Mutating a minibinder against a fumarylacetoacetase-like protein

The target is a fumarylacetoacetase-like C-terminal domain-containing protein from Alphaproteobacteria.

Target sequence: MTPFDPFADALIAAHRSGMRSAPDGAVPTTVAEAYYVQSRVIAALGHVAGFKVGLKPGEAAIMAPIRAQHALPSGATVALGDRMGIELEVGWKIIAPLPAPGSDDFDAALERCVQPVPVIELVDTRLSGPLAEDAIAKLADFQINYGLIVGPPLTDWDGRDFGTVTGRMQAGESLFLDGPTEVPGGSALATLKALIAAIGDHCGGLRVGQFVITGSLHPLSYVDAAGEVTGHIDGLGAVSFTLS

Starting minibinder: MLTPEEREYLEDWVDMQVEALEDNGDGETRRGAQIMLDVLQKLLEEEKDPDNRQFLQDLMQRIRSALENR

A model of the two together, with the target as the first chain:
Amino acid sequence: MTPFDPFADALIAAHRSGMRSAPDGAVPTTVAEAYYVQSRVIAALGHVAGFKVGLKPGEAAIMAPIRAQHALPSGATVALGDRMGIELEVGWKIIAPLPAPGSDDFDAALERCVQPVPVIELVDTRLSGPLAEDAIAKLADFQINYGLIVGPPLTDWDGRDFGTVTGRMQAGESLFLDGPTEVPGGSALATLKALIAAIGDHCGGLRVGQFVITGSLHPLSYVDAAGEVTGHIDGLGAVSFTLS
Amino acid sequence: MLTPEEREYLEDWVDMQVEALEDNGDGETRRGAQIMLDVLQKLLEEEKDPDNRQFLQDLMQRIRSALENR
Repeated sequence: MTPFDPFADALIAAHRSGMRSAPDGAVPTTVAEAYYVQSRVIAALGHVAGFKVGLKPGEAAIMAPIRAQHALPSGATVALGDRMGIELEVGWKIIAPLPAPGSDDFDAALERCVQPVPVIELVDTRLSGPLAEDAIAKLADFQINYGLIVGPPLTDWDGRDFGTVTGRMQAGESLFLDGPTEVPGGSALATLKALIAAIGDHCGGLRVGQFVITGSLHPLSYVDAAGEVTGHIDGLGAVSFTLS
Repeated sequence: MLTPEEREYLEDWVDMQVEALEDNGDGETRRGAQIMLDVLQKLLEEEKDPDNRQFLQDLMQRIRSALENR
């Protein structure tokens, strides 16, 4: 039992109830403590659909699990709540067992083990009050991932990376992306590799069938009105869902 | 009309949803499975090809059966 177990319990309760929490006990203050909390919450809540990864040049990668219960196919209808954060991203579907980190054939083997996929990340905090803005508390709270909408993978992918892409992201009349943009960190493959190198058995590790998402193509955007949300990434595909 | 690639994509999702229901049939897992049924139903309403319609109906039955076995 650690001093952060009550914080993890509060997050578990918030996930189950849909009501944000303002825990007032011990709060994680390091990345390692945040990852402990992620592990505790996942152990209680179950299956992992994959992970989000944050990688910026010169910084250590961060990671957070995506709950399988909140990963949905393109075309799904999702409850709006008071608002929903939306982010269009390049993702990777794991289609075969990954090569071991550091193996001699790693890059070539990896190309046979993943397919790129267009995704919309759903963003919402489980925290209320000032703690909801704290970087380590947010990391402990799955880096504020609520869920994921997954479009069809690009099954005829030729091994190319994604760096600069052209995309469109729209909710109703609001247009959040229309044109060229750079994937965070400049390389979706590099971001995937950083996760593979870092994750170990964290939250069960990476498994066949899971998704890895590599960061938003536009600033985090919150919508508070019902309607369709549509995303498209040139050379990759489309993904959409409905808020109701 | 559904392509072979779209059929594989939908089948992978149904596989995942059925596995989740068999492991843990909590309310959130059941809600996700119901959302998948709604997606499949919308696709079925638009689909005219008899083989694709049967495919969609078979996927929906797999989810319904998993929901009933809780």

All structures and effects on binding here come from computer prediction, and none is measured.

Predicted binding by the p.Ala20Ser mutant resembles that of the running best, the starting design. Ala20, on the binder's first helix, only grazes target His47, and serine makes no lasting contact. Exchanging one small side chain for another seems to matter little here, and the alanine stays.

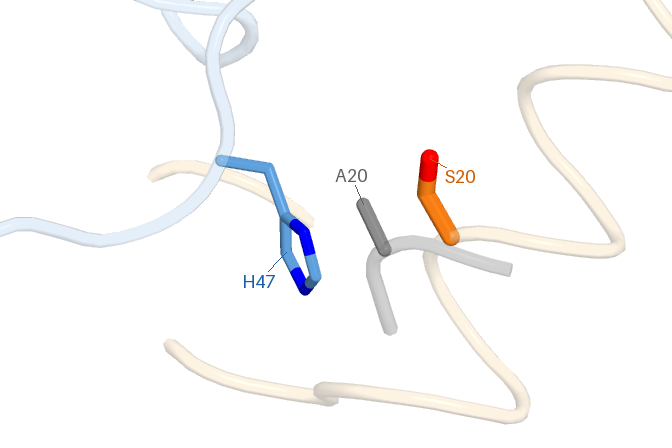
The p.Ala20Ser mutation beside target His47, with the old side chain in gray, the new one in orange and target residues in blue. Here and below, any dashes link polar atoms that lie close in one sampled model; a bond that most other predictions lack is treated as absent in the text.

The computed outcome of p.Tyr9Ser, p.Asp12Glu and p.Ala20Glu together, all on the first helix, is a large loss. In the running best, Tyr9 lies against target Pro73 and the stretch from Val150 to Pro153, and hydrogen-bonds to the backbone of Ser74 and Val150. Binder Asp12 forms a salt bridge with target Lys93. The mutant cannot be placed reliably, so its contacts are unknown. Losing the aromatic ring is a plausible cause, but the three effects cannot be separated.

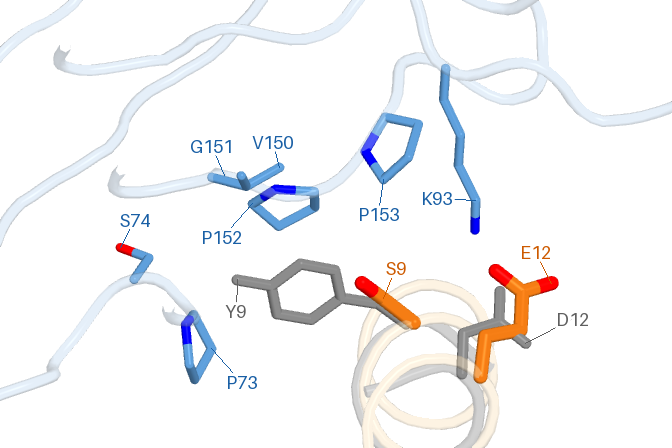
The p.Tyr9Ser and p.Asp12Glu mutations, overlaid on the earlier design's pose, with target Pro73, Ser74, Lys93 and Val150 to Pro153.

Combining p.Asp23Gln, p.Glu28Leu and p.Met36Arg greatly weakens predicted binding. Asp23, on the first helix, rests against target His47. On the second helix, Glu28 pairs with target Arg67, touches Gln69 and hydrogen-bonds to His70, while Met36 covers target Pro73. Leucine cannot make polar bonds, and arginine brings charge to a nonpolar contact. Either could hurt, though there is no dependable model of this complex to check.

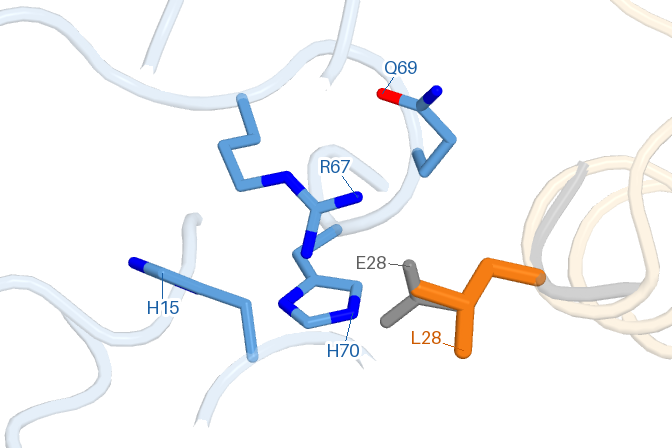
The p.Glu28Leu mutation, overlaid on the earlier design's pose, with target His15, Arg67, Gln69 and His70.

Now consider p.Glu5Tyr, which is predicted to reduce binding. Near the start of the first helix, tyrosine settles against target Thr155, which the glutamate only brushed. Meanwhile, binder Tyr9 loses contact with target Pro153. The new ring may disturb its neighbour's fit, so an added contact is not necessarily a net gain.

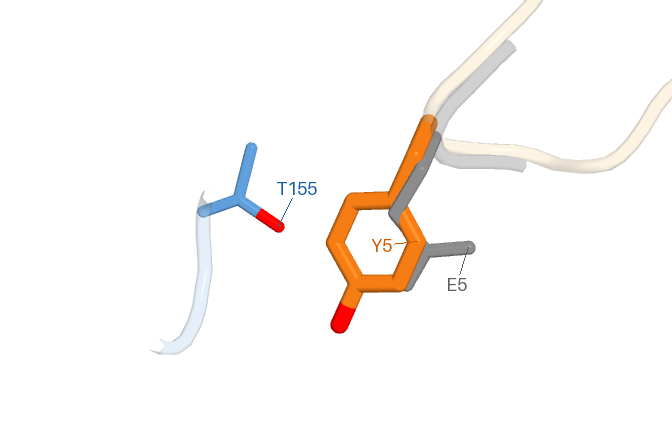
The p.Glu5Tyr mutation beside target Thr155.

The p.Glu28Asp mutant looks like a large step backward in the prediction. Aspartate keeps the salt bridge to target Arg67 and the hydrogen bond to His70, but leans on His70 instead of Gln69. This modest change hardly explains so large a loss. Aspartate is one carbon shorter and less favorable in helices, so it may hold the same partners at the cost of strain.

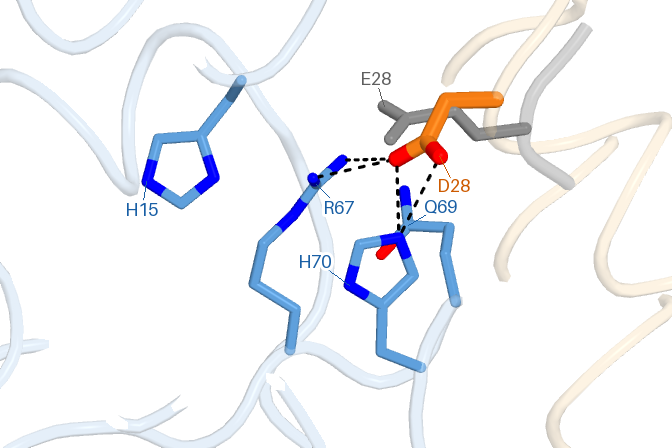
The p.Glu28Asp mutation among target His15, Arg67, Gln69 and His70.

Following p.Asp23Gly, p.Asp26His and p.Val39Met, the binder is expected to hold the target far less tightly. Asp23 contacts target His47, the loop residue Asp26 skims target Gln69, and Val39 on the second helix fits against target Pro73 and Ala76. No trustworthy pose emerges for the mutant. Glycine may loosen the helix or methionine may crowd the surface, but neither is tested alone.

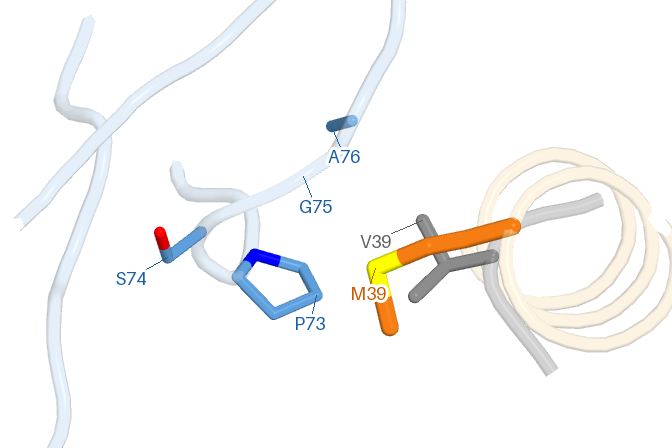
The p.Val39Met mutation with target Pro73, Ser74, Gly75 and Ala76.

Modelled binding by the p.Ile35Asn mutant trails that of the running best by a wide margin. Ile35, on the second helix, sits against target Leu72 and Ala76. Asparagine still touches Leu72 and gains a hydrogen bond to the backbone of target Thr77, but gives up Ala76. The likely lesson is that one hydrogen bond does not repay the loss of hydrophobic packing here.

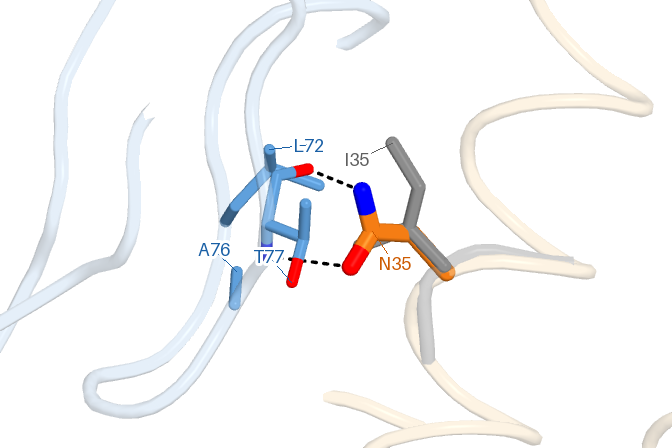
The p.Ile35Asn mutation with target Leu72, Ala76 and Thr77.

The predicted outcome of p.Trp13Phe for engagement of the target is an improvement. Phenylalanine, on the first helix, meets the same nonpolar patch as tryptophan: target Ala71, Leu72, Pro73, Val150 and Phe211. Binder Met16 now reaches target Ala49 and Ala68, and binder Glu19 reaches His47, although Glu28 leaves target Gln69. The smaller ring may let the helix settle closer. This mutant becomes the running best.

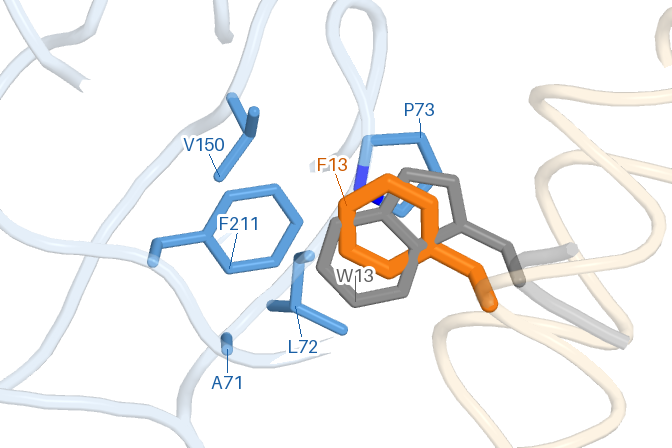
The p.Trp13Phe mutation with target Ala71, Leu72, Pro73, Val150 and Phe211.

The p.Gln17Lys mutation improves computed binding. Gln17, one helical turn beyond Phe13, has only glancing contact with target Ala68, Gln69, Ala71 and Leu72. Lysine hydrogen-bonds to the backbone of Ala68 and Ala71. Its long chain and positive tip suit backbone carbonyl oxygens, which probably explains the gain. Lys17 joins Phe13 in the running best.

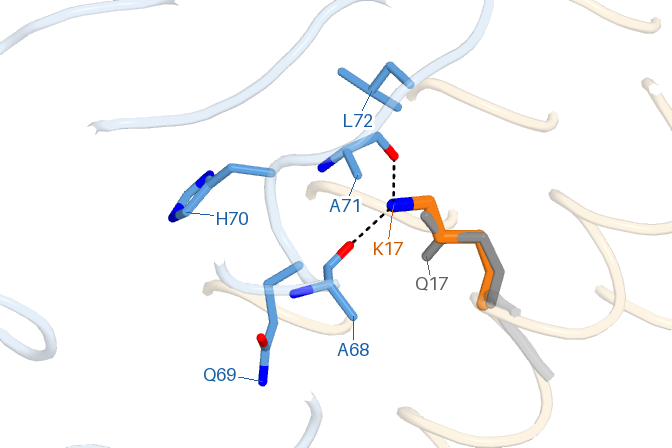
The p.Gln17Lys mutation beside target residues Ala68 to Leu72.

Take p.Asp12Glu, p.Asp23Ser and p.Glu28Thr together, and the prediction is reduced binding. Glu12 keeps the salt bridge to target Lys93, and Ser23 keeps the contact and hydrogen bond that Asp23 now has with target His47. Thr28 still touches target His70 and bonds to the backbone of His15, but loses the Arg67 salt bridge, the His70 hydrogen bond and the Gln69 contact. Elsewhere, binder Asp26 pairs with target Arg16, and binder Ile35 leaves Ala76. The shorter residue at position 28 is a suspect, though its effect is not isolated.

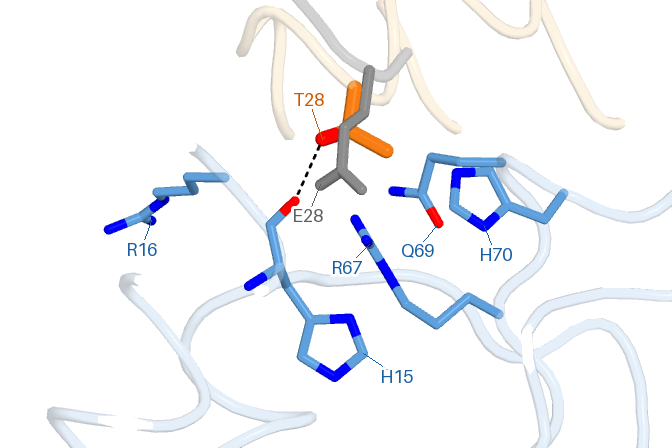
The p.Glu28Thr mutation among target His15, Arg16, Arg67, Gln69 and His70.

The mutant with p.Tyr9Arg, p.Glu19Ala and p.Thr29Ser looks like a major setback in the model. Arg9 retains only target Pro152 and Pro153, losing the rest of tyrosine's packing and its backbone hydrogen bonds. Ala19 still contacts target His47, adding a hydrogen bond through its own backbone, and Ser29 on the second helix preserves threonine's bond to target Gln69. Binder Lys17 gains a bond to the Gln69 backbone, but Ile35 and Val39 lose target Ala76 and Pro73, respectively. Suspicion falls on position 9, where a flexible, charged chain seems a poor substitute for a flat ring.

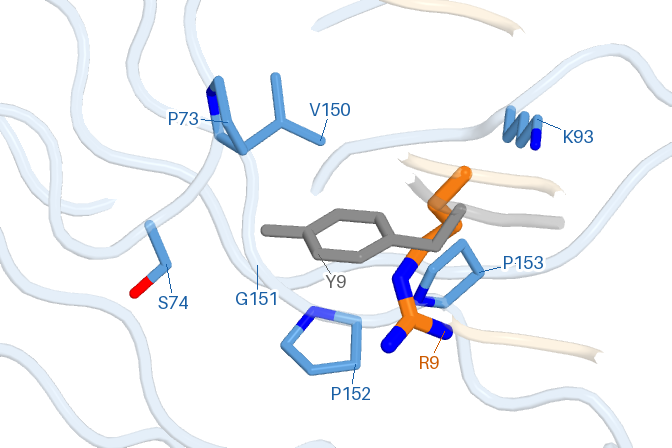
The p.Tyr9Arg mutation with target Pro73, Ser74, Lys93 and Val150 to Pro153.

With p.Glu6Leu, p.Ala20Leu and p.Met36Val, the binder is predicted to bind more tightly. Glu6, on the first helix, has no stable partner, whereas Leu6 rests on target Pro152. Leu20 reaches target His47 and Ala68, and Val36 maintains the contact with Pro73. Binder Met16 trades target Ala49 for Ala71, while Glu19 and Thr29 let go of target His47 and Gln69. Added hydrophobic coverage plausibly outweighs these losses, but the credit belongs to the set. All three mutations enter the running best.

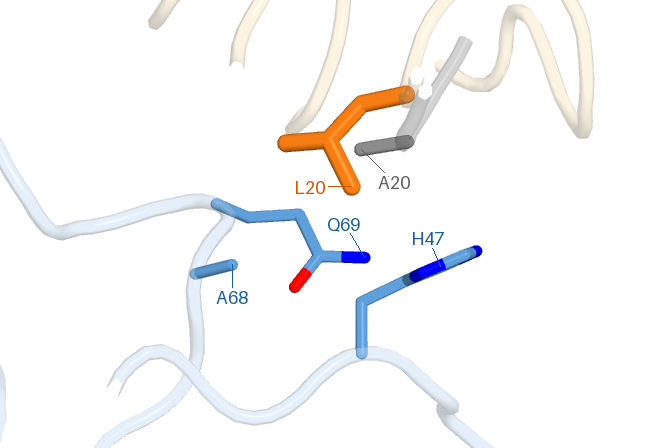
The p.Ala20Leu mutation with target His47, Ala68 and Gln69.

Predicted binding by the mutant carrying p.Tyr9Val, p.Phe13Tyr and p.Glu28Asn falls far below that of the running best. Its position on the target is too uncertain to read contacts from. Valine removes the ring beside target Val150 to Pro153, tyrosine brings a hydroxyl to the nonpolar patch around target Phe211, and asparagine shortens and neutralizes the partner of target Arg67. Any of these could contribute.

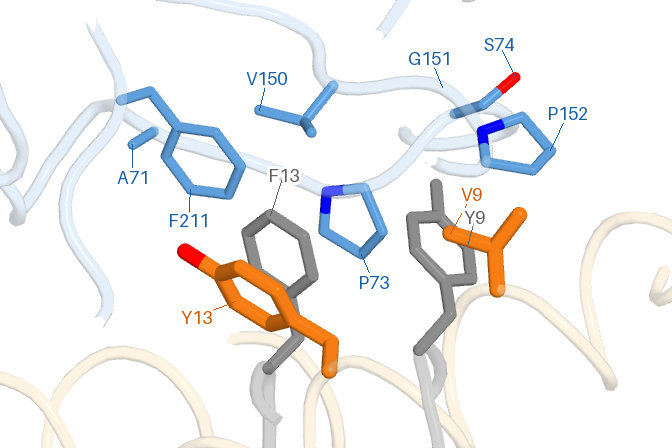
The p.Tyr9Val and p.Phe13Tyr mutations with target Ala71, Pro73, Ser74, Val150 to Pro152 and Phe211.

For p.Leu6Arg, p.Tyr9Phe and p.Phe13Asp, the modelled outcome is a severe loss. Arg6 hardly reaches target Pro152. Phe9 still lies along target Val150 to Pro153 but loses Pro73 and, lacking a hydroxyl, the backbone hydrogen bonds. Asp13 keeps only Pro73 from its patch, and binder Met16 leaves target Ala71. Charge on a hydrophobic surface is probably costly, so this mutant cannot tell us what the tyrosine hydroxyl alone is worth.

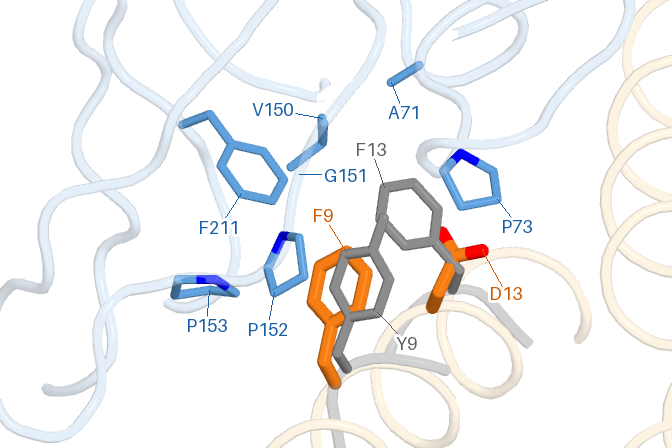
The p.Tyr9Phe and p.Phe13Asp mutations with target Ala71, Pro73, Val150 to Pro153 and Phe211.

The p.Val39Thr mutation has no clear effect on predicted binding. Val39 now contacts target Pro73, Gly75 and Ala76. Threonine keeps only Gly75, while binder Lys17 gains a hydrogen bond to the backbone of target Gln69. Threonine has nearly the shape of valine, and this site apparently tolerates some polarity. The running best keeps valine.

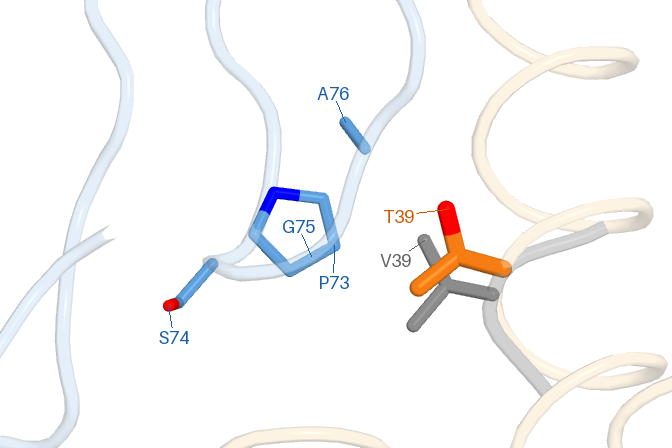
The p.Val39Thr mutation with target Pro73, Ser74, Gly75 and Ala76.

Turning to p.Glu28Lys, the prediction is that binding stays about the same. Lysine keeps the contact with target Gln69 but loses the Arg67 salt bridge and the His70 hydrogen bond. Binder Asp26 and Thr29 both gain hydrogen bonds to Gln69, which may compensate. Reversing the charge is tolerated here, whereas shortening to aspartate is very costly in the starting design, so length may matter more than charge. Glu28 stays.

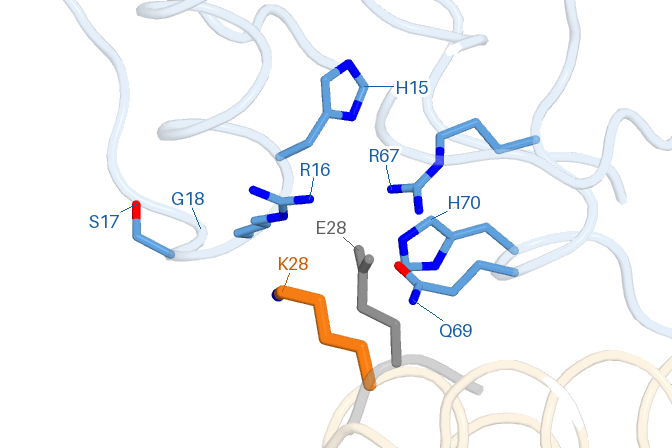
The p.Glu28Lys mutation among target His15 to Gly18, Arg67, Gln69 and His70.

The best design overall carries p.Glu6Leu, p.Trp13Phe, p.Gln17Lys, p.Ala20Leu and p.Met36Val. It is predicted to bind far better than the starting design, and its interface is modelled with confidence.

Final sequence: MLTPELREYLEDFVDMKVELLEDNGDGETRRGAQIVLDVLQKLLEEEKDPDNRQFLQDLMQRIRSALENR

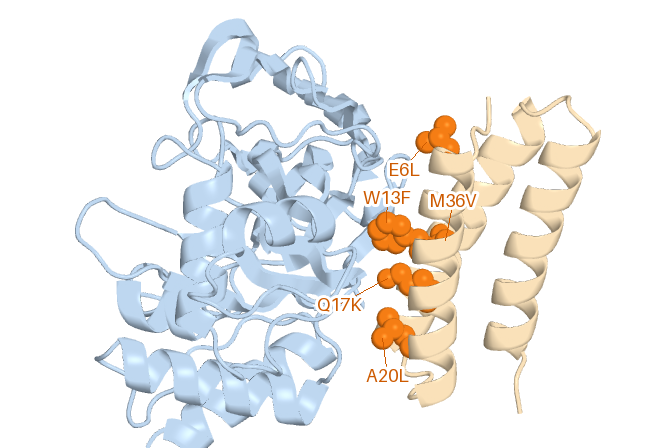
The whole final complex, with the target in pale blue, the binder in pale orange and side chains that differ from the start as orange spheres.

For this target, the predictions favor two aromatic residues on the binder's first helix. Tyr9 lies along target Val150 to Pro153 and bonds to the backbone, while position 13 covers target Ala71 to Pro73, Val150 and Phe211, better with phenylalanine than with tryptophan. They also favor lysine at 17 to reach the backbone of target Ala68 and Ala71. Leucines at 6 and 20, beside target Pro152 and His47, are favored as a set with Val36 on target Pro73. Binder Asp12 and Asp23 supply polar contacts to target Lys93 and His47, though neither is tested alone.

On the second helix, the predictions favor a hydrophobic residue at 35 against target Leu72 and Ala76, accept valine or threonine at 39, and point to a long polar side chain at 28, either glutamate or lysine. They argue against tyrosine at 5, aspartate at 28 and asparagine at 35. Small or charged replacements at 9 and a charge at 13 also look best avoided, although that evidence comes only from combined mutations.